Q: The target is the CRISPR system Cms protein Csm2 from Bryobacterales, possibly one domain of it: MSAPISQGRTGAQGPPNAGPGKSPLPEVKYHDNNGKLRPELLDEEAMQVGKALADAGLESAQLRRFYGDVLSLRRRFEIRSAGMEPDKQESVFADILPEFRMLRAKAFYANKRSEKILPAVMKDFIQRHVNAVKNAKDFLAFCRHFEAVVAYHYAFAKK

The starting design is an 81-residue minibinder: MTKKELLKKKSHLLKELKNAKNKEELISLVDSFIDEVESNKFFYDGDGFFFDDDDDDEFFYDEIYEDILELVKEKIKREKQ

Predicted complex (target, then binder):
Amino acid sequence: MSAPISQGRTGAQGPPNAGPGKSPLPEVKYHDNNGKLRPELLDEEAMQVGKALADAGLESAQLRRFYGDVLSLRRRFEIRSAGMEPDKQESVFADILPEFRMLRAKAFYANKRSEKILPAVMKDFIQRHVNAVKNAKDFLAFCRHFEAVVAYHYAFAKK
Amino acid sequence: MTKKELLKKKSHLLKELKNAKNKEELISLVDSFIDEVESNKFFYDGDGFFFDDDDDDEFFYDEIYEDILELVKEKIKREKQ
């Protein structure tokens, strides 16, 4: 075990992620300091999330249910914002934001109802992104990230 | 809703979109379609939300919406010309 903050797997290092404490989930950050989408978000961070969800026993059907809800919101955003200048698209996102934030309530309810069906790590994944997404740009980045997470989860999940 | 029913509704929507006169009509038609499709995806088992069904068809839904979005974008682009 290396010094201080790193908690990588001793003796068997997976993808590096110096996330806080005991959480298997990476910190949420969509864009670099120049406002560009971080490549790590779509690759090693999505892989880390996908594996954490699979290891917790989350089945593909349950993950895809939440992903389907996110895709539905993206479709509404894309249709309503079509043809708009970028600065006007934020008012469209503001209109869907309440429904987006409802995903947190859905995750908390499902987790309370059955930890087996919706593990706490999945609830935490949803909560972190509902907390982090502030605008349309963040929302679209989250959609890309979630797509990659679904793909990696499929690769690691037993069912 | 069966895949056959969804394809029939998609076909009807595409015809309506082609005849739509402005962006507001396009949005209203697609919003109504999304609402109808999403209301048929929900179900309850007596304890509230239920997440264990039909999600394996998301790629089928993606194909449906890809065609719809393409037509909407084409109509908006042509209207600006």

Where does it sit?

A: Against a helical surface rich in arginine, including target R64, R65, R75, R76 and R80, with nonpolar footholds at target A61, I79 and A82. All structures and binding outcomes here are computed, not measured. Residues belong to the binder unless identified as the target's.

Q: The first trial is D55E, in a loop that grazes target A61 and R64. What happens?

A: It is predicted to be neutral, so the starting design remains the incumbent, the best so far. The binder shifts, and the longer glutamate finds no stable partner.

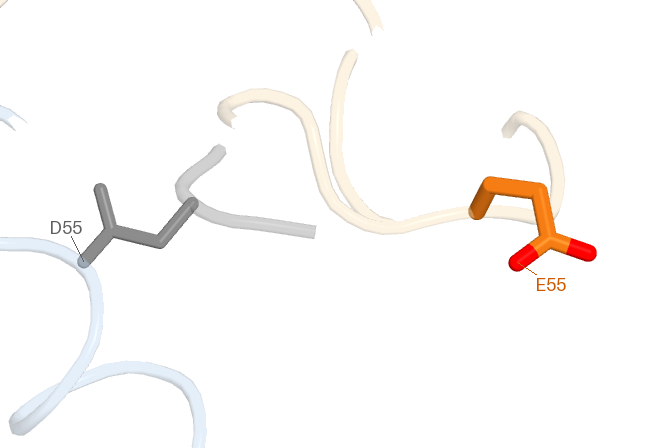
D55E, with the old side chain gray and the new one orange; target residues, blue when drawn, are out of range. These views use one predicted model apiece and draw its polar contacts as dashes; the description keeps to bonds found in a majority of the models.

Q: What about F50P with F59L? Strand residue F50 brushes target R65, while F59 in helix 3 has no lasting contact.

A: The pair performs about as well as the incumbent in silico and is not kept. Neither new residue engages the target, though the binder moves and gains contacts elsewhere, including a salt bridge from D31 to target R76.

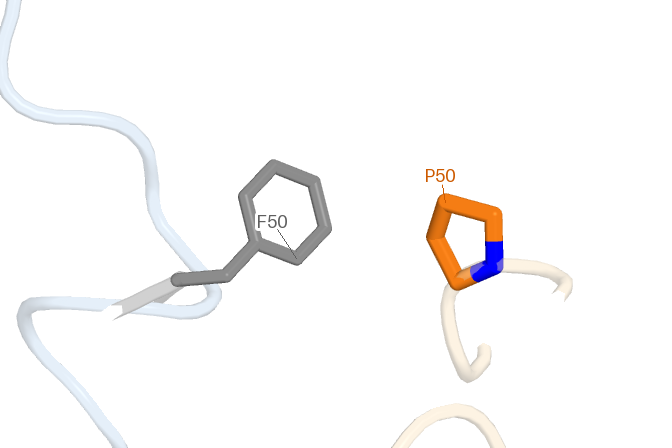
F50P, with no target residue near enough to draw.

Q: And K23D with I34T, both in helix 2? K23 hydrogen-bonds to the backbone of target A82, and I34 rests against target R76.

A: This variant underperforms in silico and cannot be placed reliably. Aspartate cannot donate lysine's hydrogen bond, and threonine offers less nonpolar surface than isoleucine, so either could be responsible.

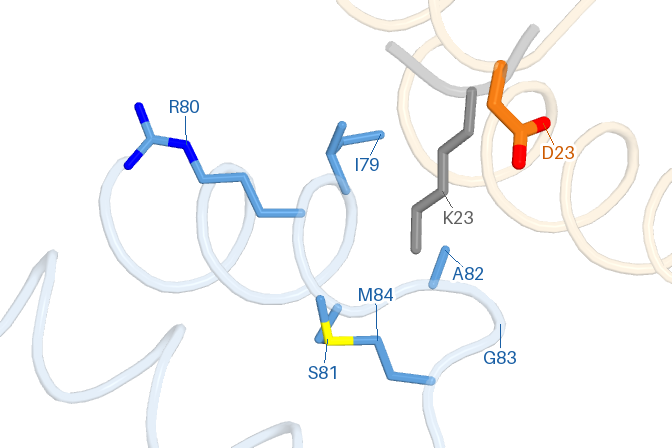
K23D, overlaid on the earlier pose beside target residues I79 through M84.

Q: I27 in helix 2 leans on target R80, and F50 just reaches target R65. How do I27V and F50K fare?

A: Together they are predicted to improve binding, and both carry forward. V27 still meets target R80, while K50 has no stable partner. In a shifted pose, F51 gains packing against target A61 and R64, and E58 against target R64. That reseating may explain the gain, but neither change can be credited alone.

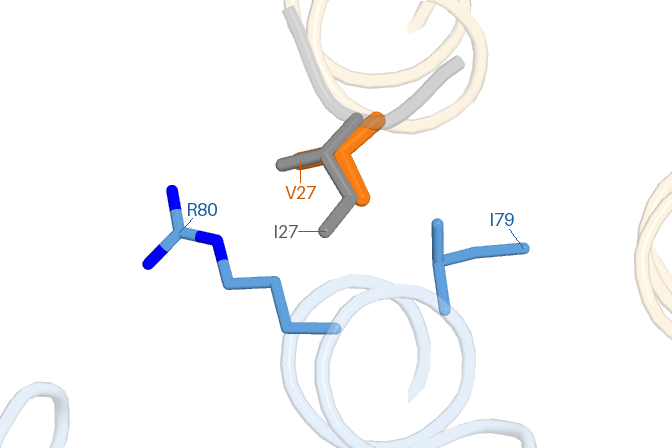
I27V beside target I79 and R80.

Q: Next come V30L and D62F. V30 in helix 2 touches target I79; D62 in helix 3 forms salt bridges with target R74 and R75 but lies near the like-charged target E147.

A: They are predicted to impair binding severely, and no dependable pose emerges. Extra bulk at either position may crowd the interface, and phenylalanine also gives up the salt bridges.

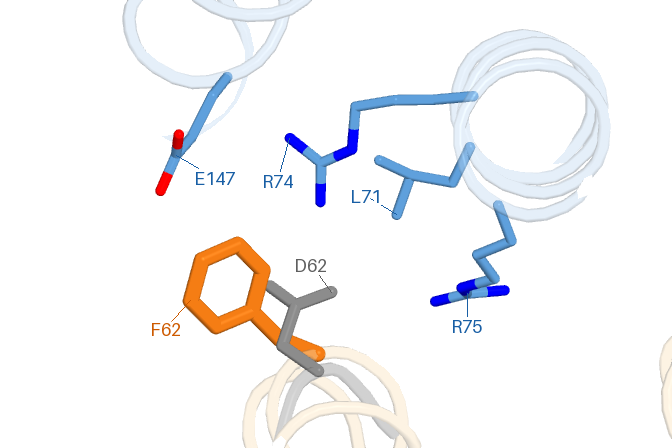
D62F, overlaid on the earlier pose among target L71, R74, R75 and E147.

Q: What of D52A with D62N? Loop residue D52 has no regular partner, and D62 has those same charged neighbours.

A: This pair outperforms the incumbent by a wide margin in silico and replaces it. N62 hydrogen-bonds to target R75, A52 stays unengaged, and I34 and F42 gain packing on target S72 and A61, respectively. Asparagine plausibly keeps a polar link while easing repulsion from target E147, though D52A may contribute too.

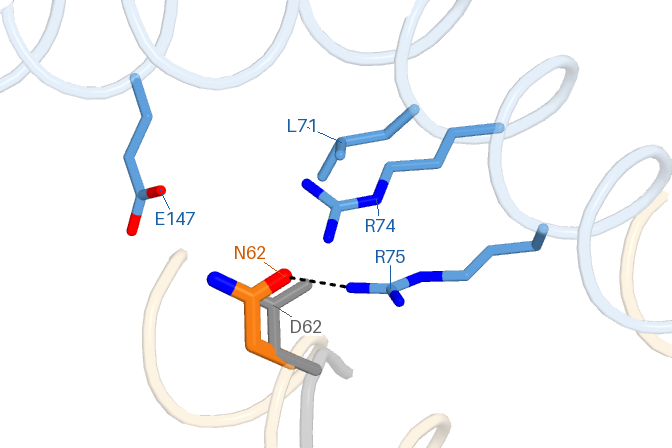
D62N among target L71, R74, R75 and E147.

Q: Strand residue F42 lies against target A61, R64 and R65, and loop residue D56 pairs with the charge of target R64. What do F42H and D56L do?

A: The prediction is strongly deleterious. Both positions lose their hold, and the binder shifts. Histidine is more polar than phenylalanine, and leucine cannot form a salt bridge, so either may loosen the grip around target R64.

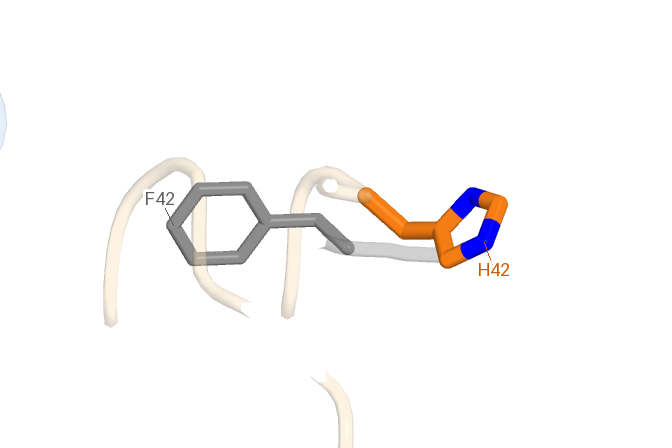
F42H, with no target residue within drawing range.

Q: How about I34V and K50S? I34 now contacts target S72, R75 and R76, while K50 skims target A61.

A: The variant underperforms badly in silico, leaving its placement uncertain. Trimming a methyl group from the well-packed I34 seems the likelier cause, although the changes are not separated.

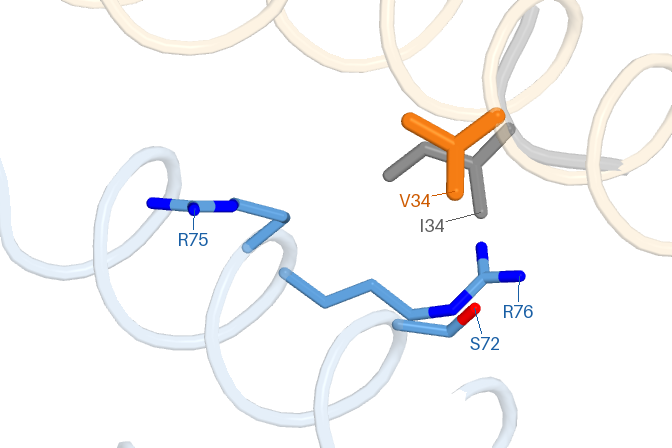
I34V, overlaid on the earlier pose beside target S72, R75 and R76.

Q: D31 in helix 2 makes salt bridges to target R76 and R80. What does D31E do alone?

A: It is predicted to be beneficial and joins the incumbent. E31 retains both bridges and adds packing against target R76. The extra methylene probably supplies contact surface while preserving the charge that suits these arginines.

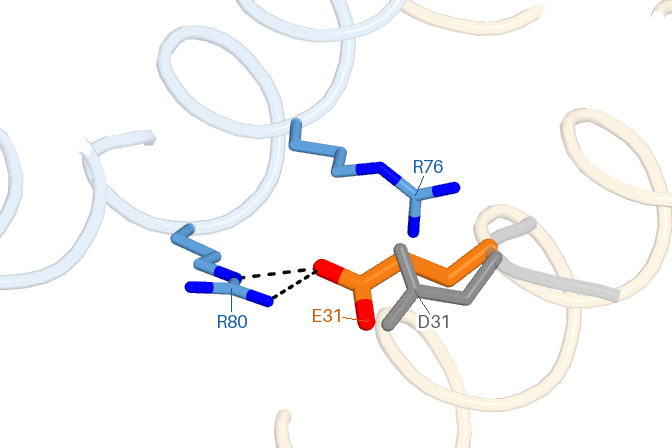
D31E beside target R76 and R80.

Q: And D55E on this incumbent, where D55 has no persistent contact?

A: Predicted binding is essentially unchanged, so D55 stays. E55 is just as unengaged, suggesting that a longer acid adds little without a partner.

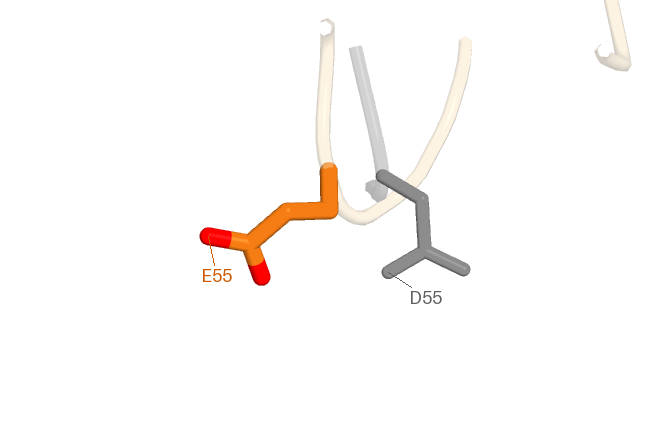
D55E, with no target residue close enough to show.

Q: Suppose D55E comes with E58F. D55 is free, while E58 in helix 3 lies against target R64 and Y67 and forms a salt bridge with that arginine.

A: The combination is predicted to impair binding. F58 touches target R64, Y67, G68 and L71, and E55 grazes target R64 and Y154. But the bridge from position 58 is gone, the binder moves, and E31 loses target R76. The broader packing apparently fails to repay those losses.

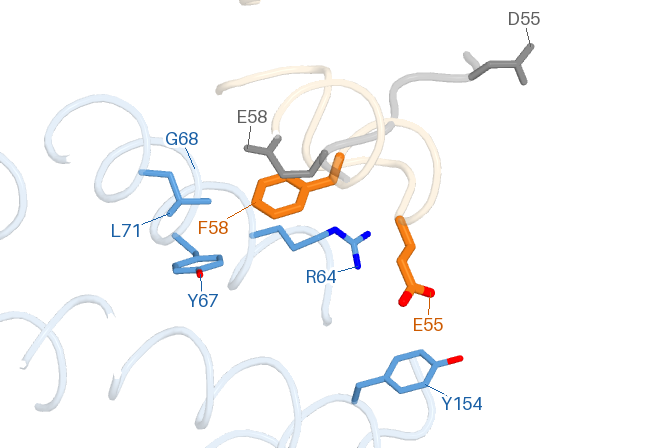
E58F and D55E with target R64, Y67, G68, L71 and Y154.

Q: Y65 in helix 3 rests on target R75. What is the effect of Y65N?

A: It is predicted to be highly deleterious, with no reliable pose. Tyrosine's ring offers arginine a broad surface that the small asparagine probably cannot replace.

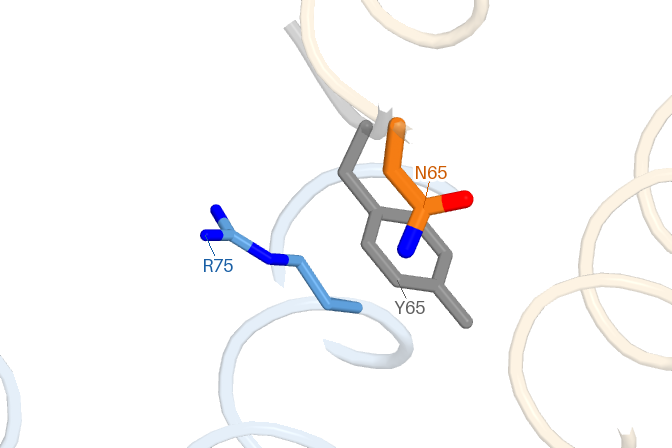
Y65N, overlaid on the earlier pose beside target R75.

Q: What if Y65N, at that same contact, is paired with D55E at the unengaged loop position?

A: This also falls far short of the incumbent in silico. N65 does touch target R75, and E55 brushes target Y154, but V27, V30 and I34 lose packing on target R80, I79 and S72, respectively. The tyrosine may therefore help seat helix 2 as well.

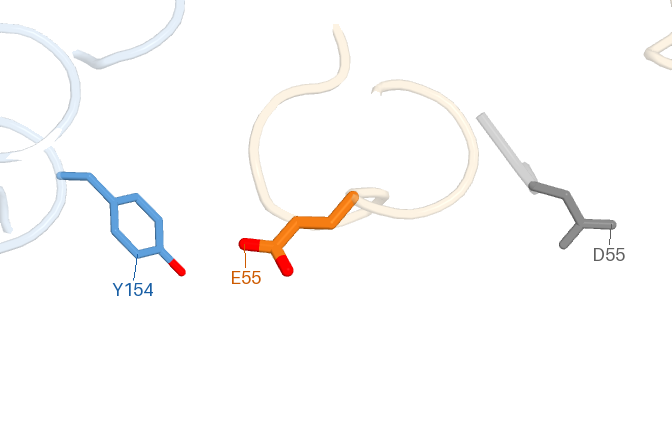
D55E beside target Y154.

Q: E66 in helix 3 has no sustained contact with the target. How does E66P fare?

A: It underperforms heavily in silico. P66 makes no stable contact either, yet the pose changes, costing K23 its packing on target R80 and E31 its bridge to target R76. Proline lacks the backbone hydrogen that a helix relies on, so it may distort the segment carrying Y65.

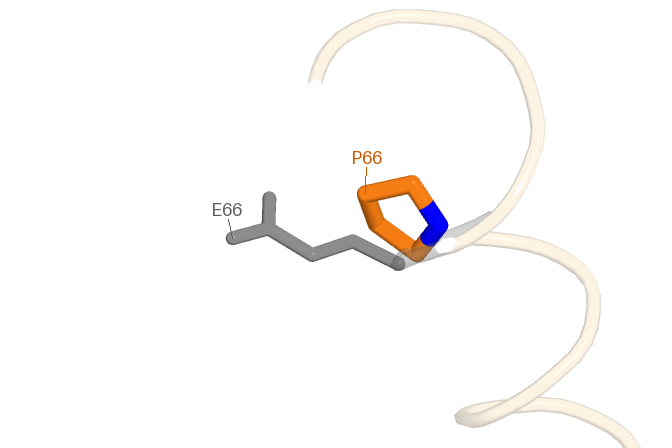
E66P, with no target residue near enough to appear.

Q: What about Y65N with I76L? Y65 meets target R75, and I76, further along helix 3, meets target A82.

A: A large loss of binding is predicted, and the pose is uncertain. Y65N is damaging enough alone to account for this, so little can be inferred about leucine.

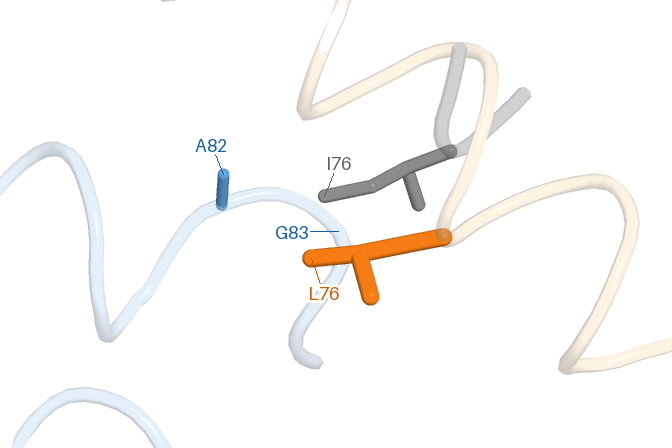
I76L beside target A82 and G83.

Q: And D47K with E58F? Loop residue D47 lightly touches target I117, while E58 holds target R64 and Y67.

A: These changes are predicted to impair binding sharply. K47 finds no lasting partner. F58 again spreads onto target G68 and L71, while the binder shifts and E31 parts from target R76. Losing two acids and adding a lysine probably suits this positive surface poorly.

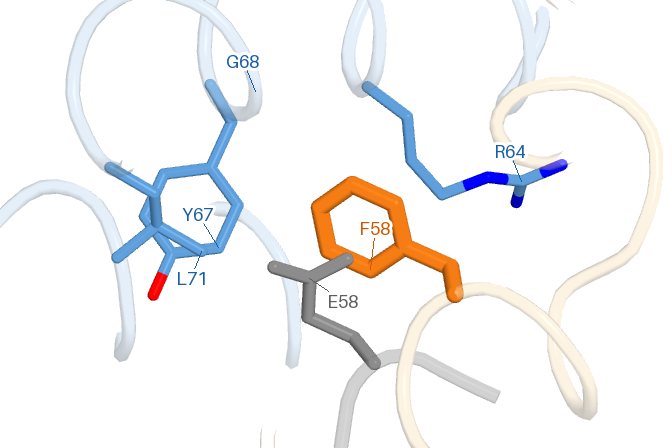
E58F among target R64, Y67, G68 and L71.

Q: F42W changes the ring that sits against target A61, R64 and R65. What follows?

A: It underperforms the incumbent in silico. W42 touches the same residues, so the contacts do not explain the loss; the larger ring may simply fit less well.

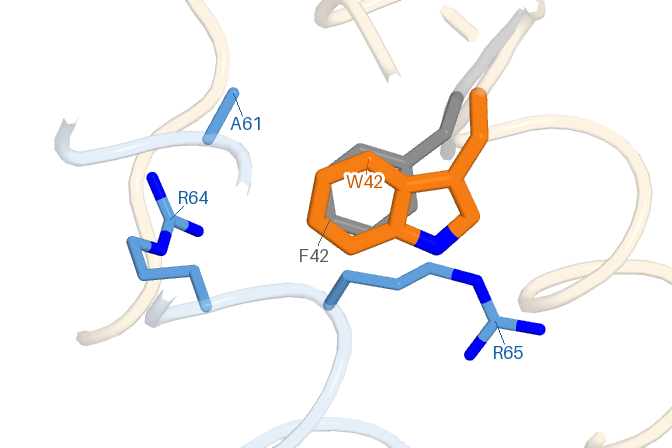
F42W against target A61, R64 and R65.

Q: How do E58F and Y65N behave together, replacing the acid at target R64 and Y67 and the ring at target R75?

A: They are predicted to be strongly deleterious. Both new residues keep those neighbours, but the salt bridge from position 58 disappears, and in the altered pose E31 again loses target R76. Touching the same residues seems insufficient when the chemistry differs.

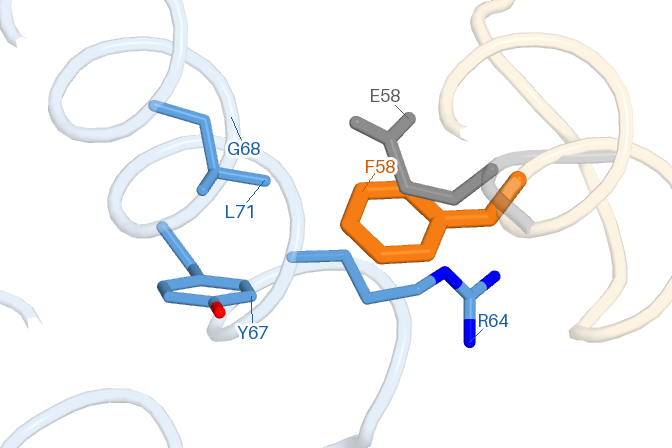
E58F with target R64, Y67, G68 and L71.

Q: Which design is best overall?

A: The one carrying I27V, F50K, D52A, D62N and D31E. It far outperforms the starting design in silico, and its interface is modelled with confidence. Its sequence is: MTKKELLKKKSHLLKELKNAKNKEELVSLVESFIDEVESNKFFYDGDGFKFADDDDDEFFYNEIYEDILELVKEKIKREKQ

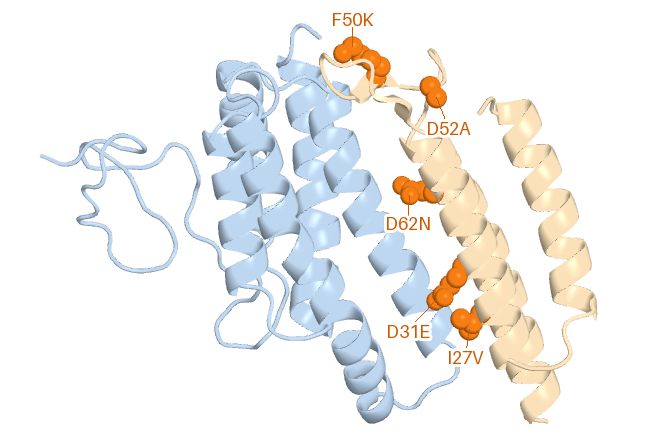
The final complex, with the target pale blue, the binder pale orange and side chains that differ from the start as orange spheres.

Q: What does this target want from a binder?

A: The predictions favor acids placed against its arginines: E31 at target R76 and R80, D35 at target R76, and D56 and E58 at target R64. Placement seems to matter, since near target E147 the best design uses neutral N62 to hydrogen-bond to target R75, a change seen only alongside D52A.

They also favor well-fitted nonpolar surface, often against those same arginines: Y65 on target R75, I34 across target S72, R75 and R76, and F42 and F51 around target A61 and R64. V27, V30 and V72 cover target I79, while K23 and K80 hydrogen-bond to the backbone around target A82 and G83.

They argue against asparagine at 65, tryptophan at 42 and proline at 66 in helix 3. Less certainly, because the changes come in pairs, they disfavor shrinking I34, putting phenylalanine at 58 or 62, and giving up the contacts of K23, F42 or D56.